Editing a nanobody against a bacterial MpsC domain

The starting design is a nanobody that sits against a mostly helical face of its target, a bacterial Na+-translocating membrane potential-generating system MpsC domain-containing protein. Every structure and outcome here is a prediction, and none rests on a binding measurement.

Target sequence: MSRQIHEFNDIIRKLRKSLFGKGPERIHTVFINDMAISTLYGNLSPSEQFIAKTPAGKEMVITARTRMIQSVYATAAPEGMEKLVNAKFVHLFSDIKIEDDIAVSVFLFDRPIDQSGQIGESMDETRQST

Starting nanobody: QVQLQESGGGLVQAGGSLRLSCAASGSIFSIFLAGWYRQAPGKEREFVAGIISDGITGYADSVKGRFTISRDNAKNTVYLQMNSLKPEDTAVYYCAVNALVRTPGGRIPGRGDFYWGQGTQVTVSS

Here is the predicted structure of the unmutated complex.
Amino acid sequence: MSRQIHEFNDIIRKLRKSLFGKGPERIHTVFINDMAISTLYGNLSPSEQFIAKTPAGKEMVITARTRMIQSVYATAAPEGMEKLVNAKFVHLFSDIKIEDDIAVSVFLFDRPIDQSGQIGESMDETRQST
Amino acid sequence: QVQLQESGGGLVQAGGSLRLSCAASGSIFSIFLAGWYRQAPGKEREFVAGIISDGITGYADSVKGRFTISRDNAKNTVYLQMNSLKPEDTAVYYCAVNALVRTPGGRIPGRGDFYWGQGTQVTVSS
Repeated sequence: MSRQIHEFNDIIRKLRKSLFGKGPERIHTVFINDMAISTLYGNLSPSEQFIAKTPAGKEMVITARTRMIQSVYATAAPEGMEKLVNAKFVHLFSDIKIEDDIAVSVFLFDRPIDQSGQIGESMDETRQST
Repeated sequence: QVQLQESGGGLVQAGGSLRLSCAASGSIFSIFLAGWYRQAPGKEREFVAGIISDGITGYADSVKGRFTISRDNAKNTVYLQMNSLKPEDTAVYYCAVNALVRTPGGRIPGRGDFYWGQGTQVTVSS
């Protein structure tokens, strides 16, 4: 499970670096039922930080990131993600709070991807991943 | 990948007008943000104006009301109309775009980045 979450985060980091020229500095992901909930920290490139110094520039960065992410995820999951979690990707929900440079992505799948969907009832629930 | 060519700079007297153009070429899937930045001698590069893919624009306070950014998506070209120019507007003006390139085959987006032009000099004399 923690190895799976690590690989999940690597897929996200690689895609974000590909999209924006810079990946997030830190990613925290949890699997809950049919969702992967990822919190991404330190996302903004130096150019975006510079643009975001004004209120108008801030709104432009938010909107541009949102549009770019939606255009990429509109028809397909990130490469390797479905195979990694053994489920089909359904939707992405995402947002960014520029003031704190924190983004959230919720990856919705067609079936549970957490330990409850992997016979987790027979396992000790003390540590699944860290 | 993506090349930017600025044009339209030059020398103009205070109160005059100039129109800058930035033509983007290469294997472009989509341009999500385009903008103009400027750098005066001894100063850091500063934001001037930007436009995003859905047409929303933003301006630095120092140029608001005098400068207008626009784009022609069919030509992948961004324009900056600069009216009522002041000596303080003297700088090298840089075009920048945040764009995705096409993958081989052209069906999905490839690498994204910010691409910068080489700059065009604008000089406003009093």

Numbering runs sequentially along each chain, and residues belong to the nanobody unless marked as the target's. In CDR1, Phe32 rests on target Met68 and Ser71, and Leu33 on target Met60 and Ala64. In CDR2, Ile52 meets target Met60 and Thr63, while Asp54 forms a salt bridge with target Arg67. In CDR3, Leu100 lies against target Leu19 and Met68, Gly112 makes backbone hydrogen bonds with target Ser18 and Gly21, and Phe114 covers target Ser47, Glu48 and Ile51. From the framework, Tyr37 reaches target Phe50 and Ile51, and Phe47 target Met60.

Each mutant is built on the running best and compared with it.

Problem: What comes of Leu33→Arg, Tyr59→Phe, Leu100→Phe and Arg111→Ser, spread over all three CDRs?

Solution: The mutant is a poorer predicted binder, and the start stays. It cannot be placed reliably, so its contacts are unknown. Arginine may bring an unwelcome charge to target Met60 and Ala64, and phenylalanine may crowd target Leu19 and Met68.

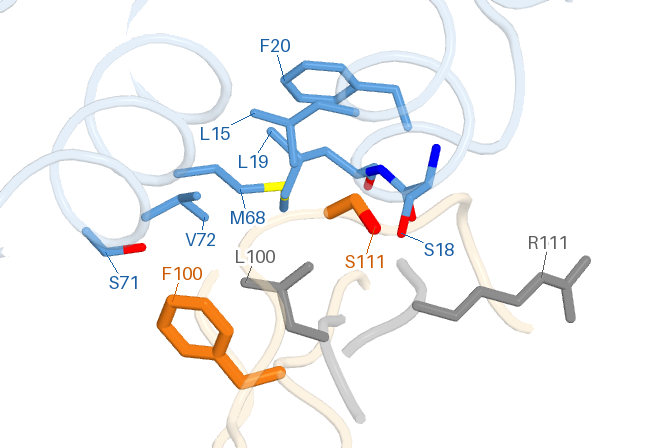
Leu100→Phe and Arg111→Ser overlaid on the earlier pose near target Ser18, Leu19 and Met68, with old side chains gray, new ones orange and target residues blue. Here and below, any dashes link polar atoms that lie close in one sampled model; only those that persist from model to model count as bonds in the text.

Problem: How does Ser53→Ile in CDR2 fare with Arg107→Gly, Pro109→Val and Gly110→Leu in CDR3?

Solution: It is inferior by the score, with an uncertain pose. The original residues touch the target lightly at most, so lost contacts explain little. Moving glycines and removing a proline could reshape CDR3.

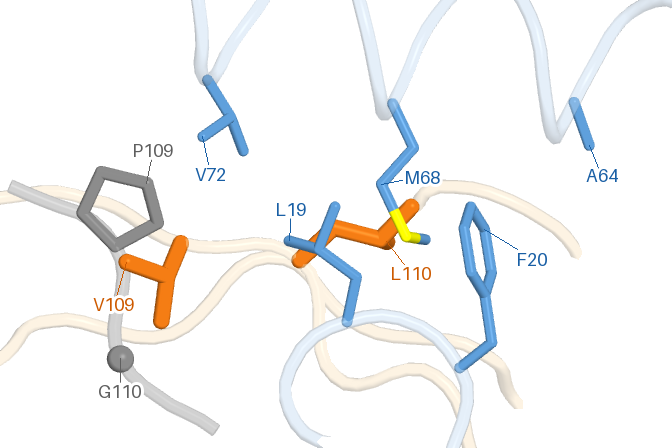
Gly110→Leu and Pro109→Val overlaid on the earlier pose near target Leu19, Phe20 and Val72.

Problem: What about Phe32→Met, Ile51→Thr, Asp54→Ser and Arg111→Lys?

Solution: The set is expected to hurt, and no dependable placement emerges. Serine lacks the charge that pairs with target Arg67, and methionine removes the ring lying on target Met68. Either could matter.

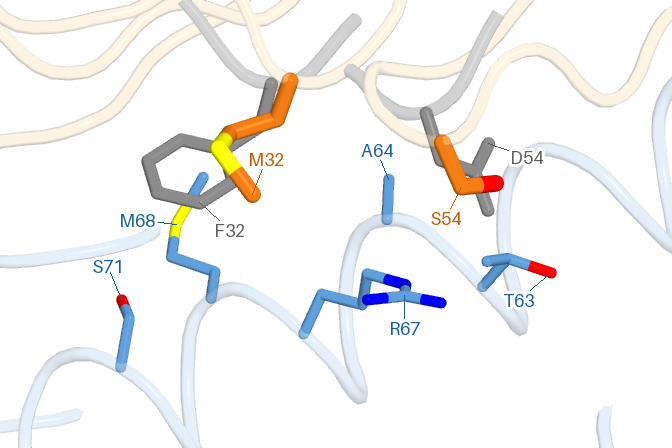
Phe32→Met and Asp54→Ser beside target Arg67, Met68 and Ser71.

Problem: Do Leu33→Tyr and Asp54→Asn help or hurt?

Solution: They are expected to hurt, leaving the pose unresolved. Asparagine keeps aspartate's shape but cannot form the salt bridge, while tyrosine may be too bulky against target Met60 and Ala64.

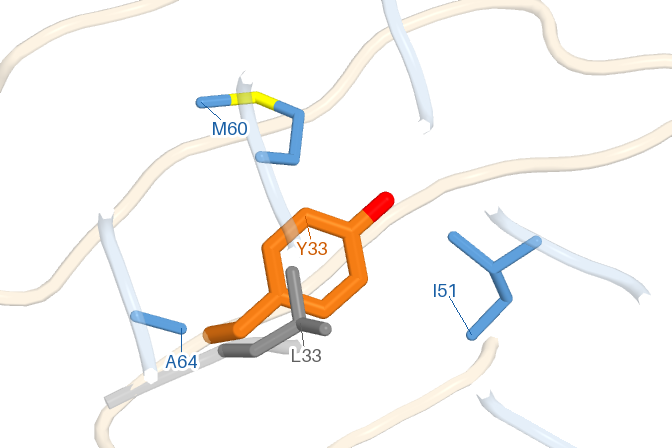
Leu33→Tyr beside target Ile51, Met60 and Ala64.

Problem: How do Leu33→Met, Arg111→Tyr and Asp113→Gln compare?

Solution: By the score, this mutant is inferior, so the start remains the running best. Methionine preserves the hydrophobic character of position 33, and the two CDR3 residues only graze target Ser18, Leu19 and Phe20. With no trustworthy pose, the cause is unclear.

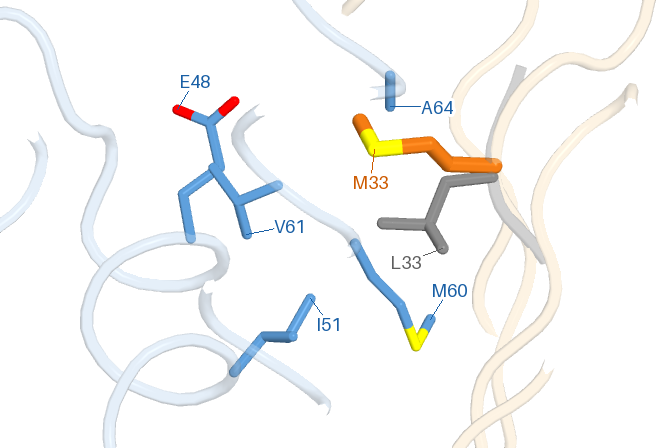
Leu33→Met overlaid on the earlier pose near target Met60, Val61 and Ala64.

Problem: What happens with Ser53→Trp and Tyr59→Arg in CDR2, plus Gly112→Thr in CDR3?

Solution: This is a far better predicted binder and becomes the running best. Where Ser53 only brushed target Arg67, tryptophan spreads over target Ala64, Arg67, Met68 and Ser71 and hydrogen bonds to the Ala64 backbone. A broad ring with a hydrogen bond donor plausibly suits this helix surface. Thr112 trades glycine's bonds for one to the backbone of target Phe20, and Arg59 makes no lasting contact.

The pose shifts as well. Phe32 gains target Phe20 and Ala64, and Asp54 nestles against target Arg67, while Tyr37 loses target Ile51 and Phe114 loses target Glu48. The credit belongs to the three edits together.

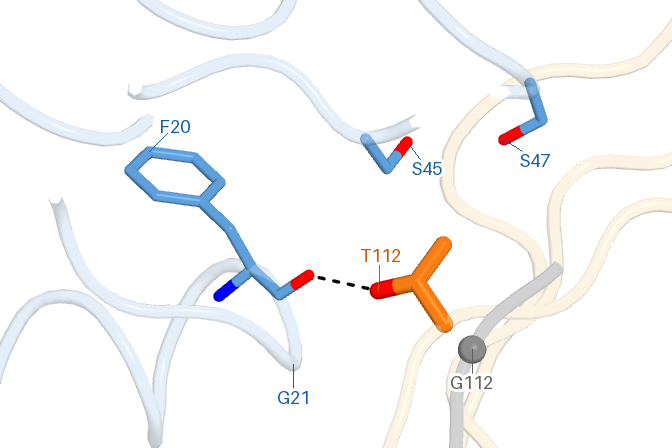
Gly112→Thr near target Phe20, Gly21 and Ser45, with the old binder overlaid on the new pose.

Problem: What follows from Leu33→Pro, Ile51→Pro, Pro109→Gly and Gly110→Tyr?

Solution: The result is a much poorer predicted binder with no settled pose. Leu33 had lain against target Met60, Val61 and Ala64. Proline shortens that reach and removes a backbone hydrogen bond donor, so two new ones may also distort the nanobody.

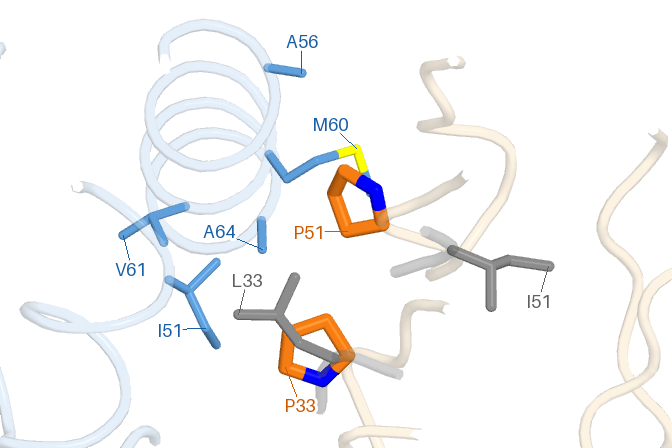
Leu33→Pro and Ile51→Pro overlaid on the earlier pose near target Met60, Val61 and Ala64.

Problem: And Phe32→His in CDR1, with Gly50→Glu and Thr57→Glu in CDR2?

Solution: These are expected to hurt badly, and the placement is unreliable. Histidine offers a more polar ring to target Phe20, Ala64, Arg65 and Met68. Both glutamates put charge near target Met60, probably an awkward hydrophobic neighbor.

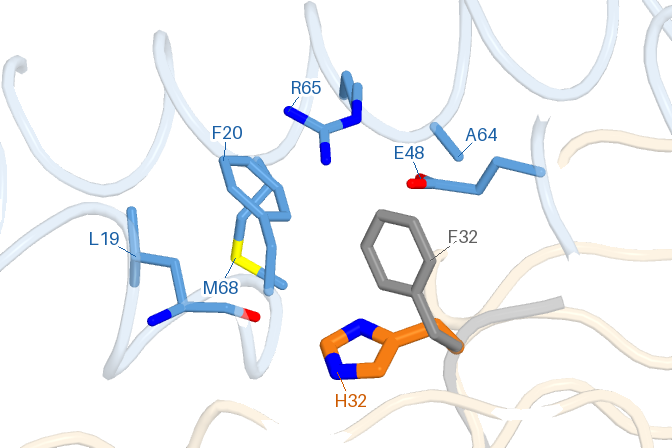
Phe32→His overlaid on the earlier pose near target Phe20, Ala64 and Met68.

Problem: Where do Ile52→Val, Asp54→Ile and Phe114→Met lead?

Solution: The mutant is far inferior by the score and finds no convincing pose. Positions 52 and 114 stay hydrophobic, whereas position 54 loses its charge, making the bridge to target Arg67 a reasonable suspect.

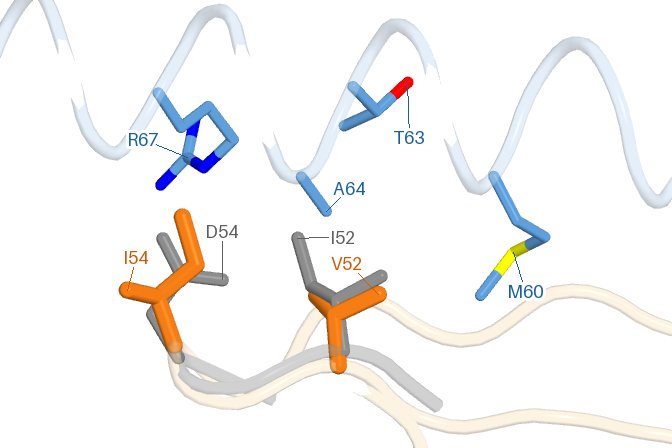
Ile52→Val and Asp54→Ile overlaid on the earlier pose near target Met60, Thr63 and Arg67.

Problem: What is the effect of Gly50→His, Ile52→Tyr, Gly58→Asn and Phe114→Tyr?

Solution: Predicted binding is much poorer, and the complex is left in doubt. All three CDR2 edits add bulk around target Met60, which may cause crowding. Tyr114 adds a hydroxyl where phenylalanine met target Ser47, Phe50 and Ile51.

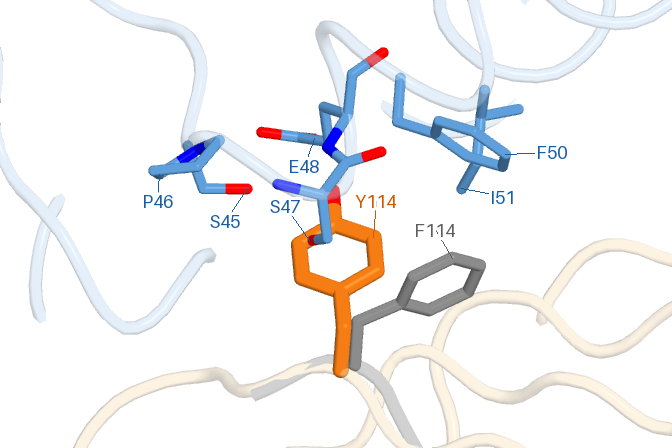
Phe114→Tyr overlaid on the earlier pose near target Ser47, Phe50 and Ile51.

Problem: How does the pair Gly58→Thr in CDR2 and Asn98→His in CDR3 do?

Solution: It is superior by the score, and both edits carry forward. Histidine keeps asparagine's hydrogen bond to target Ser47 and also leans on target Glu48. Threonine lightly touches target Ala56, Glu59 and Met60, where glycine grazed only Met60. Thr112 swaps its bond to target Phe20 for contact with target Gly21. The added surface may account for the gain.

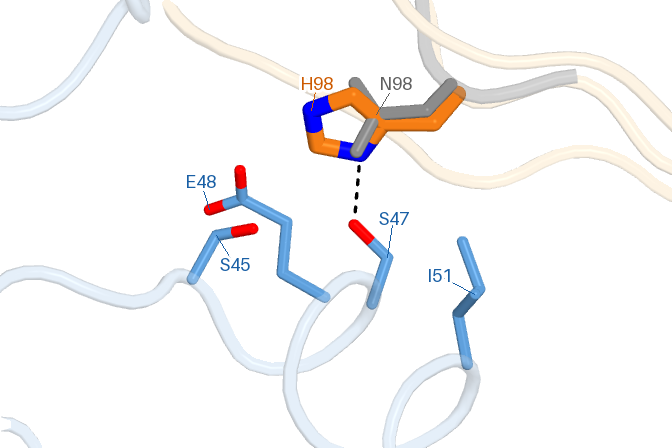
Asn98→His beside target Ser47 and Glu48.

Problem: What do Phe32→Leu, Pro109→Leu, Arg111→Ile and Thr112→Leu do together?

Solution: They are expected to hurt considerably. Leu32 keeps target Phe20 but lets go of target Ala64, Arg65 and Met68, suggesting that it cannot span what the ring did. Position 109 leaves target Ser18, and Leu33 loses target Ile51. Ile111 and Leu112 merely skim the target loops around Gly21 and Ser45.

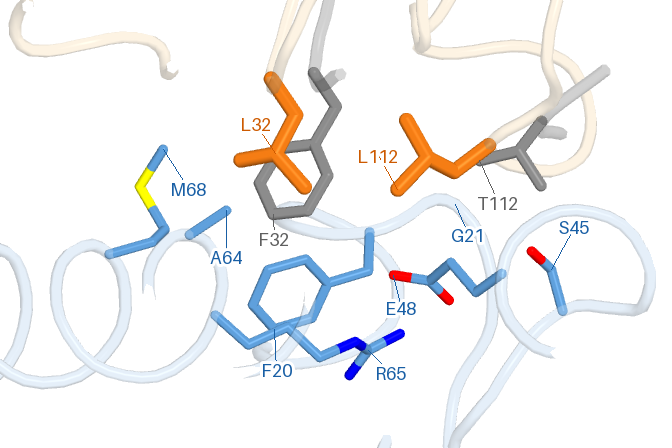
Phe32→Leu and Thr112→Leu near target Phe20, Gly21 and Met68.

Problem: What about Ile52→Ala in CDR2, with His98→Asn, Pro109→Val and Phe114→Leu in CDR3?

Solution: The mutant is a better predicted binder and takes over as the running best. Ala52 gives up close contact with target Met60, Thr63 and Ala64, and Val109 loosens from target Ser18. The restored Asn98 still bonds to target Ser47 but leaves Glu48, and Leu114 covers the same target residues as phenylalanine.

Although Leu100 loses target Phe20, Gly110 gains a backbone hydrogen bond with target Ser18, and Thr112 settles against target Lys22 and Ser45. Smaller side chains may let CDR3 seat more closely.

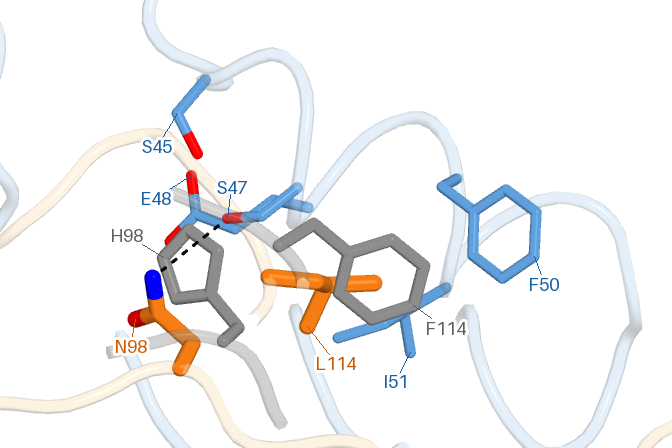
Phe114→Leu and His98→Asn beside target Ser47, Glu48, Phe50 and Ile51.

Problem: How do Ala34→Val, Trp53→Leu, Asp54→Pro and Asn98→Thr turn out?

Solution: They are far inferior by the score, and the nanobody adopts a different pose. Leu53 lands on target Val104 and Val106, while the other three hold no stable contact. Losing the tryptophan's grip, the salt bridge and the bond to target Ser47 together probably undoes the earlier placement.

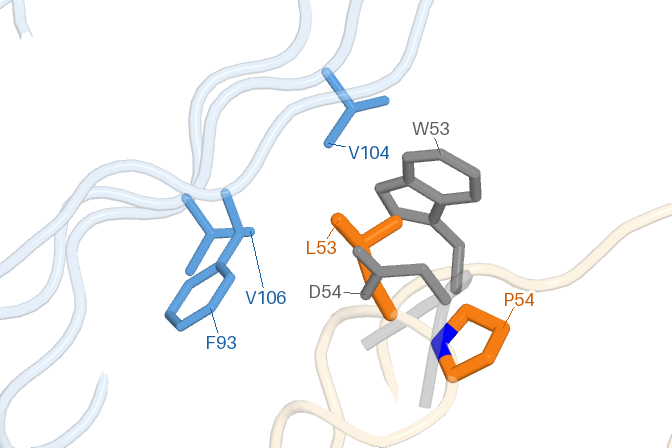
Trp53→Leu and Asp54→Pro with target Phe93, Val104 and Val106, the old binder overlaid on the new pose.

Problem: What results from Phe32→Met, Ile51→Thr, Ile56→His and Leu114→Ile?

Solution: A much poorer predicted binder results, with no credible placement. The ring at position 32 is gone again, Ile56 on target Arg67 turns polar, and isoleucine's earlier branching may fit target Phe50 and Ile51 less well.

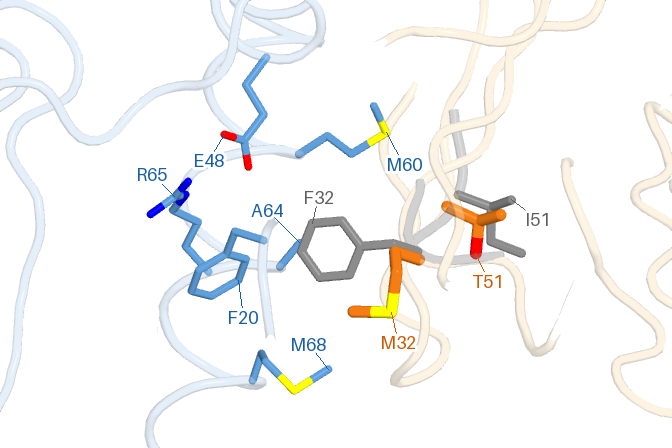
Phe32→Met and Ile51→Thr near target Phe20, Met60 and Met68.

Problem: What of just Phe32→Leu and Thr112→Ile?

Solution: The pair is expected to hurt greatly, and its pose is indeterminate. Thr112 had fitted among target Gly21, Lys22 and Ser45, its backbone hydrogen bonding to target Ser47. Isoleucine is larger and nonpolar, so it may disturb that fit, though the missing ring at 32 could equally be responsible.

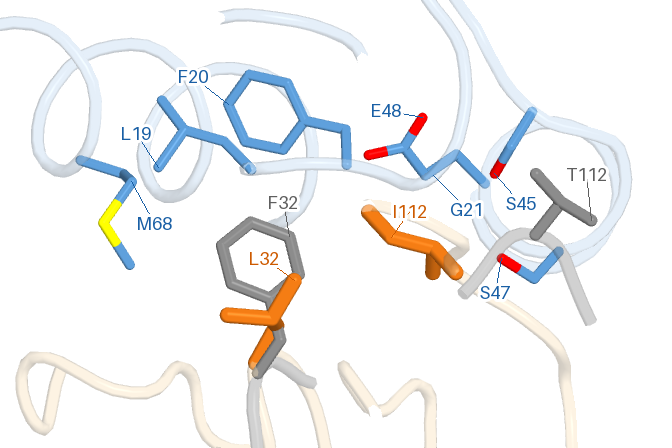
Thr112→Ile and Phe32→Leu overlaid on the earlier pose near target Phe20, Gly21 and Ser47.

Problem: How do Leu33→Asn, Gly110→Pro, Thr112→Arg and Leu114→Ile fare?

Solution: The score rates them far inferior, and no firm pose appears. Asparagine is polar where leucine met target Ile51 and Met60. Proline may disrupt the backbone bond with target Ser18, and arginine brings bulk and positive charge near target Lys22.

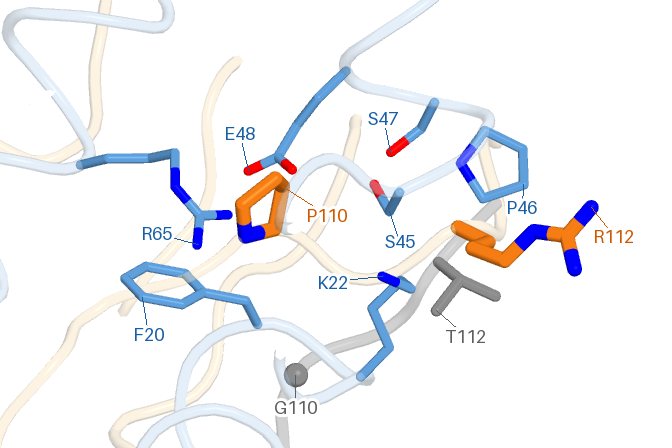
Thr112→Arg and Gly110→Pro overlaid on the earlier pose near target Lys22, Ser45 and Ser47.

The overall best carries Ile52→Ala, Ser53→Trp, Gly58→Thr, Tyr59→Arg, Pro109→Val, Gly112→Thr and Phe114→Leu. It is a far better predicted binder than the start, with a confidently modelled interface.

Final nanobody: QVQLQESGGGLVQAGGSLRLSCAASGSIFSIFLAGWYRQAPGKEREFVAGIAWDGITTRADSVKGRFTISRDNAKNTVYLQMNSLKPEDTAVYYCAVNALVRTPGGRIVGRTDLYWGQGTQVTVSS

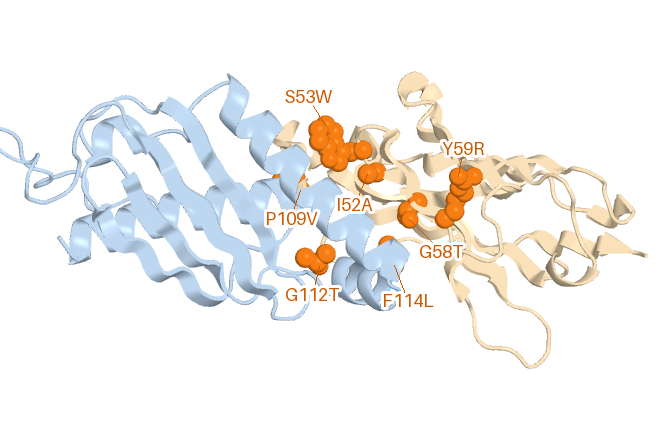
The final complex, with the target pale blue, the binder pale orange and side chains that differ from the start as orange spheres.

What does this target want? No edit was tested alone, so these preferences are inferences. Along the target helix bearing Ala64, Arg67 and Met68, the predictions favor aromatic rings at 32 and 53, with Asp54 pairing with target Arg67 and Ile56 resting against it. Around target Phe50, Ile51, Ala56 and Met60, they favor the largely hydrophobic cover of Leu33, Leu114 and Thr58, backed by framework Tyr37, Phe47 and Trp116. Near target Ser18 and Ser47, they favor a hydrogen bonding side chain at 98, asparagine or histidine, and compact Gly110 and Thr112, whose backbones bond to the target.

The predictions argue against removing the ring at 32 or the charge at 54, replacing Leu33, crowding target Met60 with large or charged groups, and putting anything bulkier than threonine at 112.